# Reshaping a minibinder against a DUF3168 protein

Our target is a DUF3168 domain-containing protein from Segatella copri.

Target sequence: MDPRQELYAALVEQLKNIPEVKHVDLWNENVVYADQDEPWQRPAVFIELGVIDWTTIQGALRGNGDIKLHTVIDWSENAPIEAWQLTDKIWQALEGIRSKSFDGYYPKQTLSNGSHEELYENIDVFRVKYLKSWSTAR

Its site is mostly loops: Asp37 through Arg42, Trp75 through Glu77, and Glu117 and Glu118, joined by Asp74 on a strand.

We begin with this 92-residue minibinder: SILEELKKAALEIAFKEFSKANDKAFETYEKEKERIKKKFADSGGDEEEMKREKKRVRETYKQKSRYIFATYRAKRQQIKEIFEELEKEANS

The two are predicted to dock like this:
């Protein structure tokens, strides 16, 4: 199984345990536009899986890649604080994830994007280390 | 200040009313989606009719959602204008 698929499934499982999170999905550039075909409830978290840089070390593949978690809520005067409080719960949920295929979730960057008048978006970037054994019958 | 605290309270109430209306509208949308899904499954009905009904329900929700947000935006602006006038009077 692709380690991105395993990571995505694990993230969805943990994020759905957060009562405030009403929707979890894959990120695409259309999710922040109000005119989507399928409406979704806020607060929402969209998962963006970035490029993985693979290297070979002693018969195993090791990867480094970024993921972005896009937290989207309805805009209000208090939206930044609400987004930050929700982000704290998201970070705690990530600590609960365990797998042989990936290890280490390192906060890298936090961005706020209030460019949409009806919505507030906060983006958390994590560096993820992936492990994949590759072996042939000896 | 008292005026800033009252402004914050007014904005918070407006947001809570908006959130409640939003949640109710989405709940109605979800119930209508389930009703259509069951209707199609029970009758073995026309797939094109089901698509049209789902689209109609989705557009109705989008129109309601836009109305709810527009109402909230207008309320926020009204609150800001009222408190701007109160601040002017307090400083004159």
């Amino acid at each position: 199984m692709d380690p991105r698929q395993e990571l995505y499934a694990a993230l969805v499982e943990q994020l759905k345990n957060i009562p405030e999170v009403k929707h979890v999905d894959l990120w695409n550039e259309n999710v922040v536009y109000a005119d989507q075909d399928e409406p979704w409830q806020r607060p929402a978290v969209f998962i963006e899986l970035g490029v993985i840089d693979w290297t070979t070390i002693q018969g195993a593949l090791r990867g480094n890649g970024d993921i972005k978690l896009h937290t989207v809520i309805d805009w209000s005067e208090n939206a930044p604080i609400e987004a930050w409080q929700l982000t704290d719960k998201i970070w705690q949920a990530l600590e609960g994830i365990r797998s042989k295929s990936f290890d280490g979730y390192y906060p890298k960057q936090t961005l706020s994007n209030g460019s949409h008048e009806e919505l507030y978006e906060n983006i958390d970037v994590f560096r993820v280390k992936y492990l994949k054994s590759w072996s042939t019958a000896r | 200040s008292i005026l800033e605290e009252l402004k914050k309270a007014a904005l918070e109430i407006a947001f809570k009313e908006f959130s409640k209306a939003n949640d109710k509208a989405f709940e109605t949308y979800e119930k209508e989606k389930e009703r259509i899904k069951k209707k199609f499954a029970d009758s073995g009905g026309d797939e094109e009719e089901m698509k049209r009904e789902k689209k109609r329900v989705r557009e109705t929700y989008k129109q309601k959602s836009r109305y709810i947000f527009a109402t909230y935006r207008a309320k926020r602006q009204q609150i800001k204008e009222i408190f701007e006038e109160l601040e002017k009077e307090a400083n004159s």

Every structure and every verdict on binding here comes from computation, not experiment. Mutations are always in the binder, and we compare each variant with the best design so far, the parent sequence.

## F18L+R58M+Y72R

With F18L+R58M+Y72R in place, the binder is predicted to underperform the parent sequence. It gives up an aromatic ring on each of its first two helices and moves a positive charge. Neither design settles convincingly on the target, so we have no contacts to explain the drop, and we keep the starting sequence.

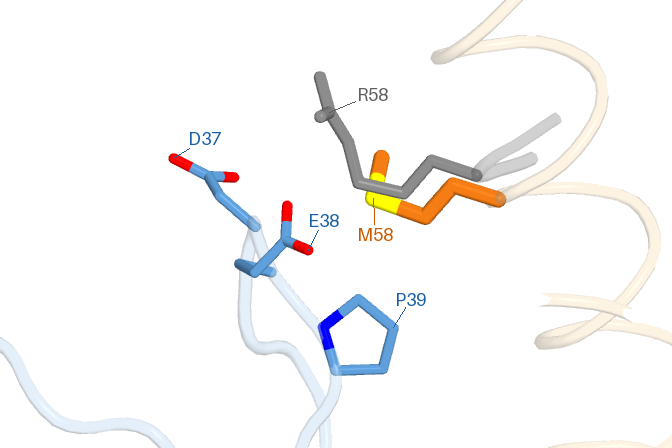
R58M beside target Asp37, Glu38 and Pro39, with the old side chain in gray, the new in orange and target residues in blue. The close-ups each come from a single predicted structure, whose polar contacts are dashed; the description keeps to bonds found in a majority of the models.

## R73K

The R73K variant looks like a better binder in the prediction. A credible complex now emerges, in which Lys73, on helix 2, forms a salt bridge with the target's Glu117. A positive charge suits that acidic loop, although the contacts don't tell us why lysine does better than arginine. This becomes our parent sequence.

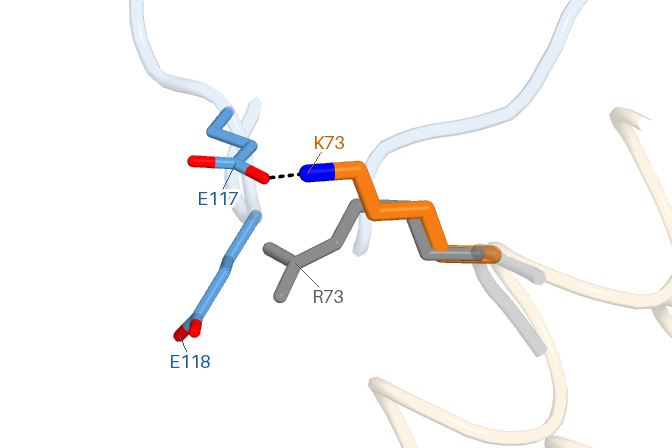
R73K with target Glu117 and Glu118.

## D23R+Y29N+R58K

For D23R+Y29N+R58K, the predicted call is reduced binding. In the parent sequence, Asp23 hydrogen-bonds to the target's Gln41, Tyr29 to its Glu38 and Arg58 to its Asp37 backbone, with the latter two also resting on target Pro39. Disturbing all three grips on one loop may be why the binder's placement becomes uncertain. We leave these mutations behind.

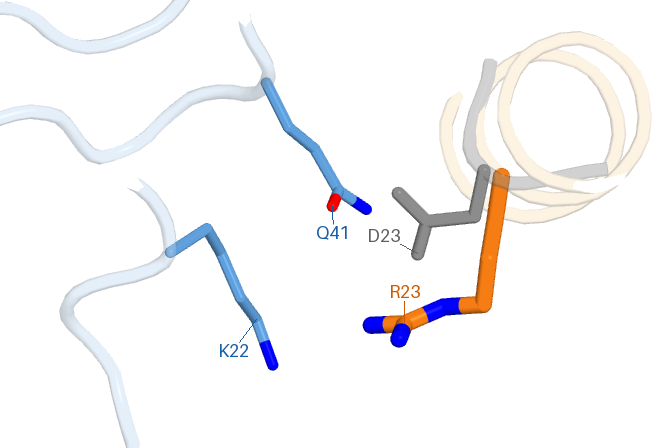
D23R near target Lys22 and Gln41, with the variant overlaid on the earlier pose.

## K8M+Y29W+R58N

Basically, K8M+Y29W+R58N pushes predicted binding upward. Trp29 gives up the tyrosine's hydrogen bond but keeps a ring against target Pro39, and the shorter Asn58 still bonds to the target's Asp37 backbone. Met8 grazes target Glu77, where lysine had no lasting contact.

Elsewhere, binder Phe26 meets Pro39, binder Arg76 pairs with Glu77, and a repulsion between binder Glu30 and target Glu38 disappears. Those gains may outweigh a lost salt bridge from binder Lys62 to target Asp35. We can't divide the credit, and all three mutations go forward.

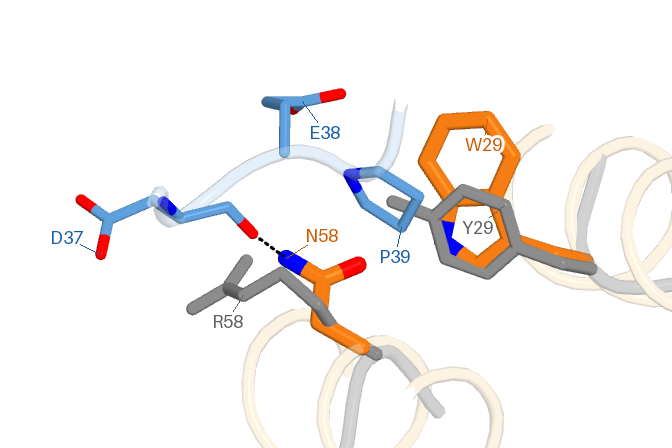
R58N and Y29W with target Asp37, Glu38 and Pro39.

## N22H+Y61I+R76N

Against this target, N22H+Y61I+R76N is predicted to be strongly unfavorable. Asn22 only brushed the target's Arg42 and Asp74, but Tyr61 lay against its Pro39, and Arg76 rested on its Trp75 while pairing with Glu77. Losing that ring and that charge could explain why no reliable complex forms. The parent sequence stays.

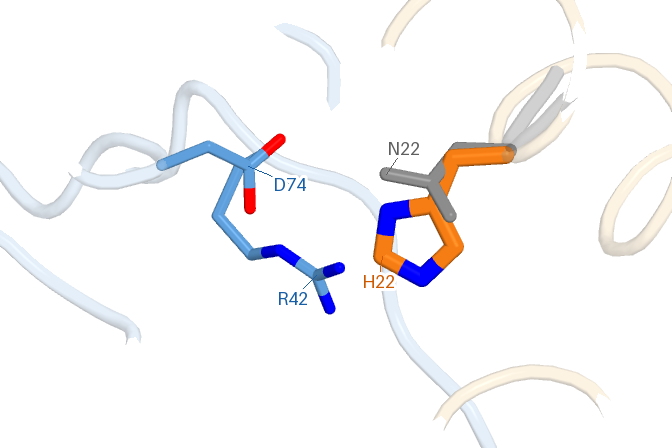
N22H near target Arg42 and Asp74, with the variant overlaid on the earlier pose.

## S19K+K62N+K64P

S19K+K62N+K64P gives a much better binder, by prediction. On helix 1, Ser19 had no steady partner, whereas Lys19 has the reach and charge to lie against target Asp74 and form a salt bridge. Replacing Lys62 with asparagine moves a hydrogen bond from the target's Gln36 backbone to that of Asp37, and binder Lys54 picks up target Glu38.

Position 64 stays out of contact, and since proline usually strains a helix, I wouldn't assume it helps. We adopt the set together.

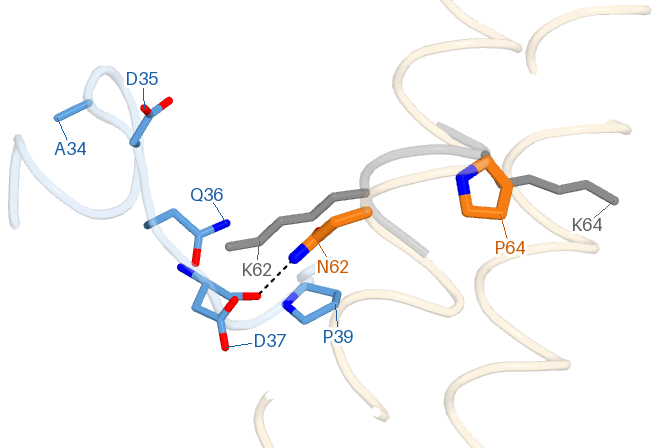
K62N and K64P with target Ala34 through Asp37, and Pro39.

## L11V+N58Y+F69L

With L11V+N58Y+F69L, the binder is expected to fall far short of the parent sequence. Leu11 and Phe69, which leaned on target Glu77 and Glu118 respectively, both shrink. Asn58, hydrogen-bonded to target Asp37, becomes a bulky ring. The resulting complex is too uncertain to assign blame, and we discard the variant.

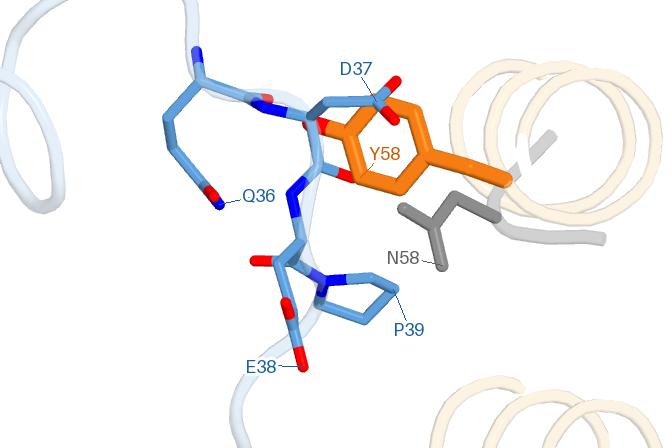
N58Y near target Gln36 through Pro39, with the variant overlaid on the earlier pose.

## N58Y

On its own, N58Y looks like a far worse binder in the model. The tyrosine spreads across target Gln36 through Pro39 and bonds to the Gln36 backbone, but the hydrogen bond to Asp37 is gone. Binder Asn62 also loses its bond to Asp37, and Lys19 no longer nestles against target Asp74. Covering more of the loop apparently doesn't repay those losses, so we keep Asn58.

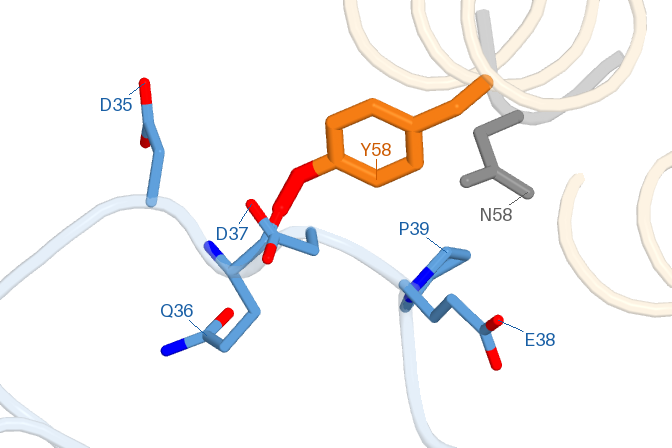
N58Y with target Asp35 through Pro39.

## F18H+N58A+F69E

The predicted call on F18H+N58A+F69E is sharply reduced binding. His18 still touches target Asp74, as phenylalanine did, but Ala58 hardly reaches its loop and cannot make the asparagine's hydrogen bond. Glu69 gains a salt bridge with target Arg42, yet puts negative charge near Asp74 and Glu118.

Binder Lys19 and Lys54 lose their salt bridges too, and a new one from binder Arg66 to target Asp35 seems insufficient compensation. We drop this set.

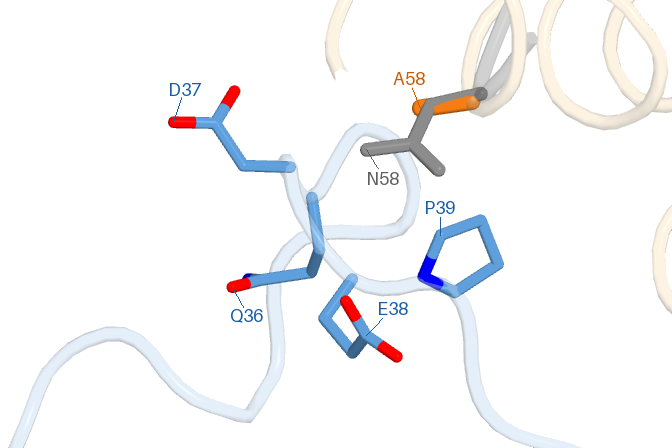
N58A with target Gln36 through Pro39.

## K19D

K19D pushes predicted binding steeply downward. The charge reversal breaks the salt bridge with target Asp74, and the binder shifts so that its Asp19 and Asp23 pair with the target's Lys22. Binder Phe69 finds Asp74 and Trp75, but Leu11 and Phe15 lose their hold on that region. I infer that Lys19 helps position helix 1, and we retain it.

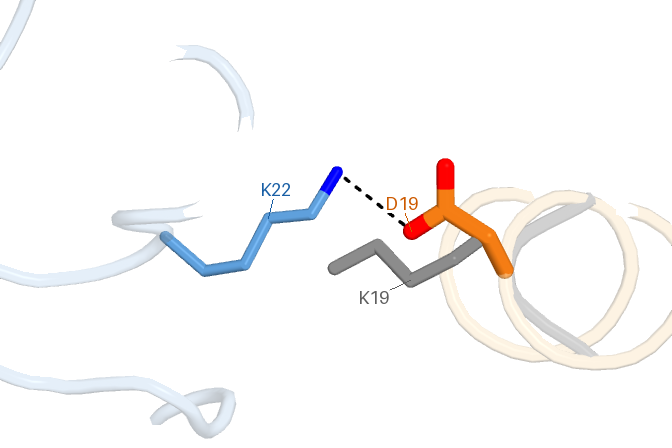
K19D with target Lys22, the old binder overlaid on the new pose.

## M8F+F26M+K73F

M8F+F26M+K73F is computed to be highly unfavorable. Met8 was only at the fringe, but Phe26 covered target Pro39, Trp40 and Gln41, and Lys73 paired with target Glu117. A flexible methionine may fit that surface less well, and phenylalanine cannot form a salt bridge. No dependable binding arrangement remains, and the parent sequence stands.

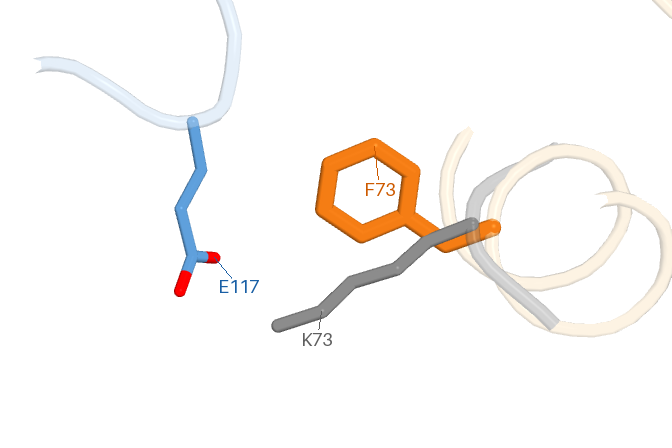
K73F near target Glu117, with the variant overlaid on the earlier pose.

## F15N

F15N yields a much worse binder, as modelled. Phe15, on helix 1, lies across target Asp74 and Ser76; with a small polar asparagine there, the binder has no clear placement. Notice that those target residues are polar, yet the ring's broad surface seems to matter more than an opportunity for hydrogen bonding. Phe15 stays.

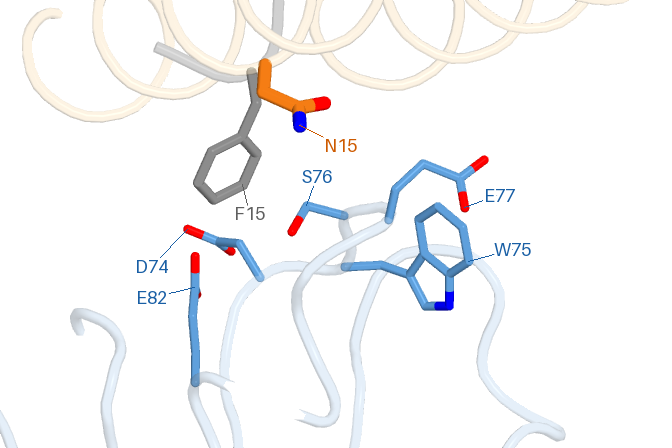
F15N with target Asp74 through Glu77, and Glu82.

## K19V+K54W+Y72L

With K19V+K54W+Y72L, the binder appears to trail the parent sequence in predicted strength. Lys19 and Lys54 paired with target Asp74 and Glu38, while Tyr72 bonded to the target's Trp75 backbone. None of the hydrophobic replacements holds a contact. Binder Arg76 takes over the backbone bond, but Lys33, Arg76 and Lys80 all lose salt bridges. Weaker charge pairing is a plausible cause, and we set the variant aside.

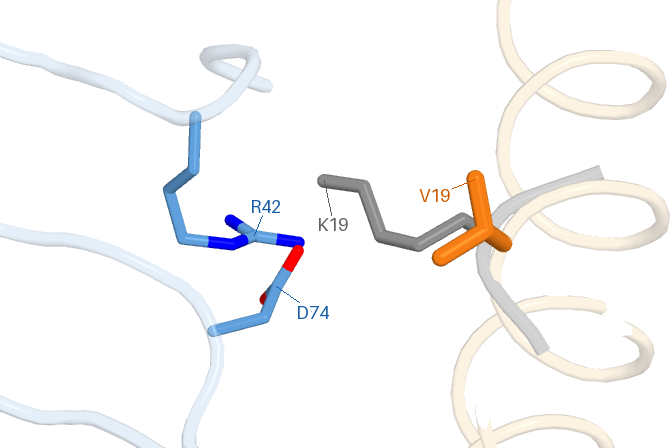
K19V with target Arg42 and Asp74.

## L11K+N58W+N62M

The L11K+N58W+N62M variant looks far weaker in the prediction. Leu11 lay against target Glu77, and both asparagines hydrogen-bonded to target Asp37. A lysine near Glu77 sounds attractive, but it arrives with two large hydrophobic replacements that probably disrupt those bonds. The complex becomes unreliable, and we keep the parent sequence.

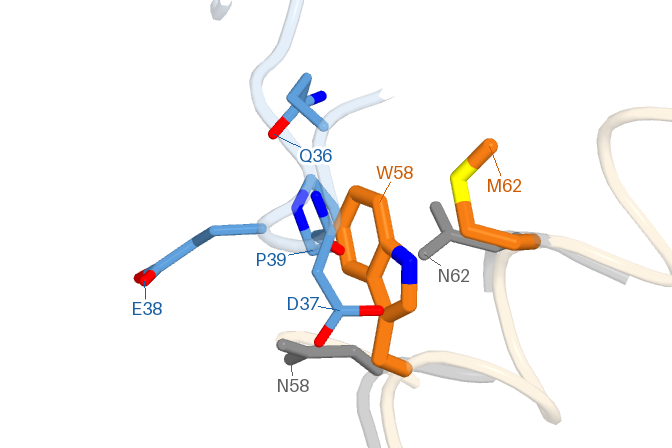
N58W and N62M near target Gln36 through Pro39, with the variant overlaid on the earlier pose.

## N22D+F69L+A70E

For N22D+F69L+A70E, the predicted call is enhanced binding. Asn22 only skimmed target Arg42, whereas Asp22 forms a salt bridge with it, despite some repulsion from target Asp74. Leu69 preserves the phenylalanine's contact with target Glu118, and position 70 remains out of contact. Binder Lys73 now pairs with Glu118 as well. The added salt bridges may explain the gain, though no mutation is isolated. We carry all three forward.

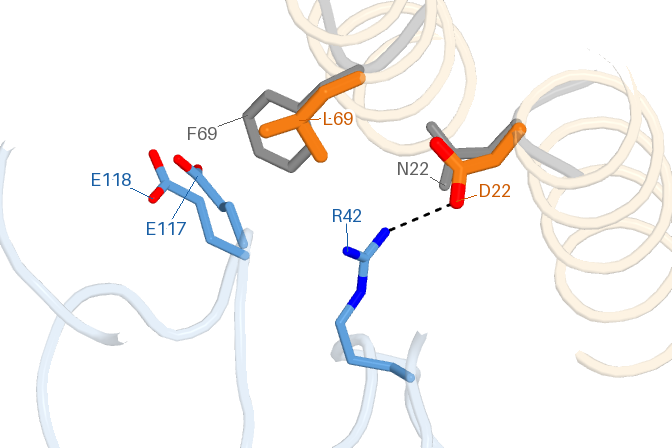
F69L and N22D with target Arg42, Glu117 and Glu118.

## F26H+N58L+Y72F

F26H+N58L+Y72F drives predicted binding far downward. His26 covers the same target residues as Phe26. Leu58 still touches target Asp37 and Pro39 but loses the hydrogen bond, and Phe72 lacks the hydroxyl that bonded to the target's Trp75 backbone. Binder Tyr61, Asn62 and Arg76 also lose polar contacts, and Glu30 again approaches target Glu38. Similar shapes, it seems, cannot replace these polar links, so we keep the parent sequence.

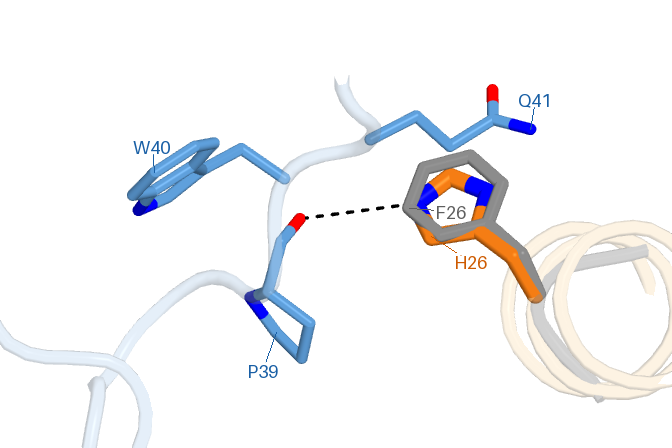
F26H with target Pro39, Trp40 and Gln41.

## What this target wants

Our best design is the N22D+F69L+A70E variant, which also inherits R73K, K8M+Y29W+R58N and S19K+K62N+K64P. It is predicted to bind far better than the start, with a confidently modelled interface.

Final sequence: SILEELKMAALEIAFKEFKKADDKAFETWEKEKERIKKKFADSGGDEEEMKREKKRVNETYNQPSRYILETYKAKRQQIKEIFEELEKEANS

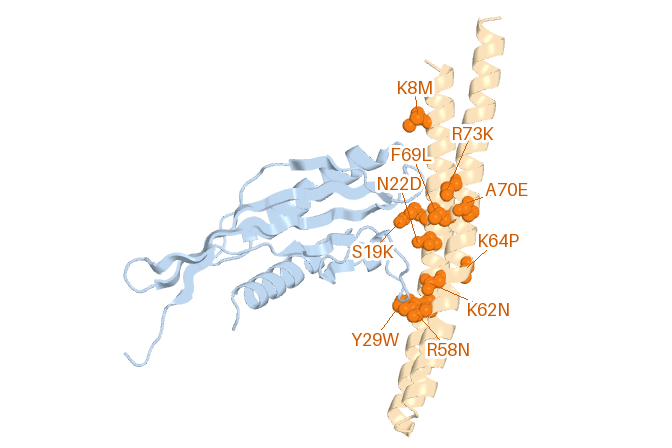
The final complex, with the target pale blue, the binder pale orange and side chains that differ from the start as orange spheres.

The predictions favor positive charges facing the target's acids: binder Lys19 at Asp74, Lys33 at Glu38, Lys73 at Glu117 and Glu118, and Arg76 and Lys80 at Glu77. Binder Asp22 supplies the opposite charge for target Arg42.

They also favor a large ring at binder position 15, against target Asp74 and Ser76, with Leu11 and Phe18 alongside, and the rings of Phe26, Trp29 and Tyr61 around target Pro39. Leucine appears sufficient at 69. Binder Asn58 and Asn62 provide hydrogen bonds to target Asp37, as Tyr72 does to the Trp75 backbone.

The clearest evidence comes from single mutations, at positions 15, 19, 58 and 73; the rest is inferred from contacts and combined changes. On these predictions, we should avoid a small polar residue at 15, a negative charge at 19, and any replacement at 58 that gives up the hydrogen bond to the target's Asp37.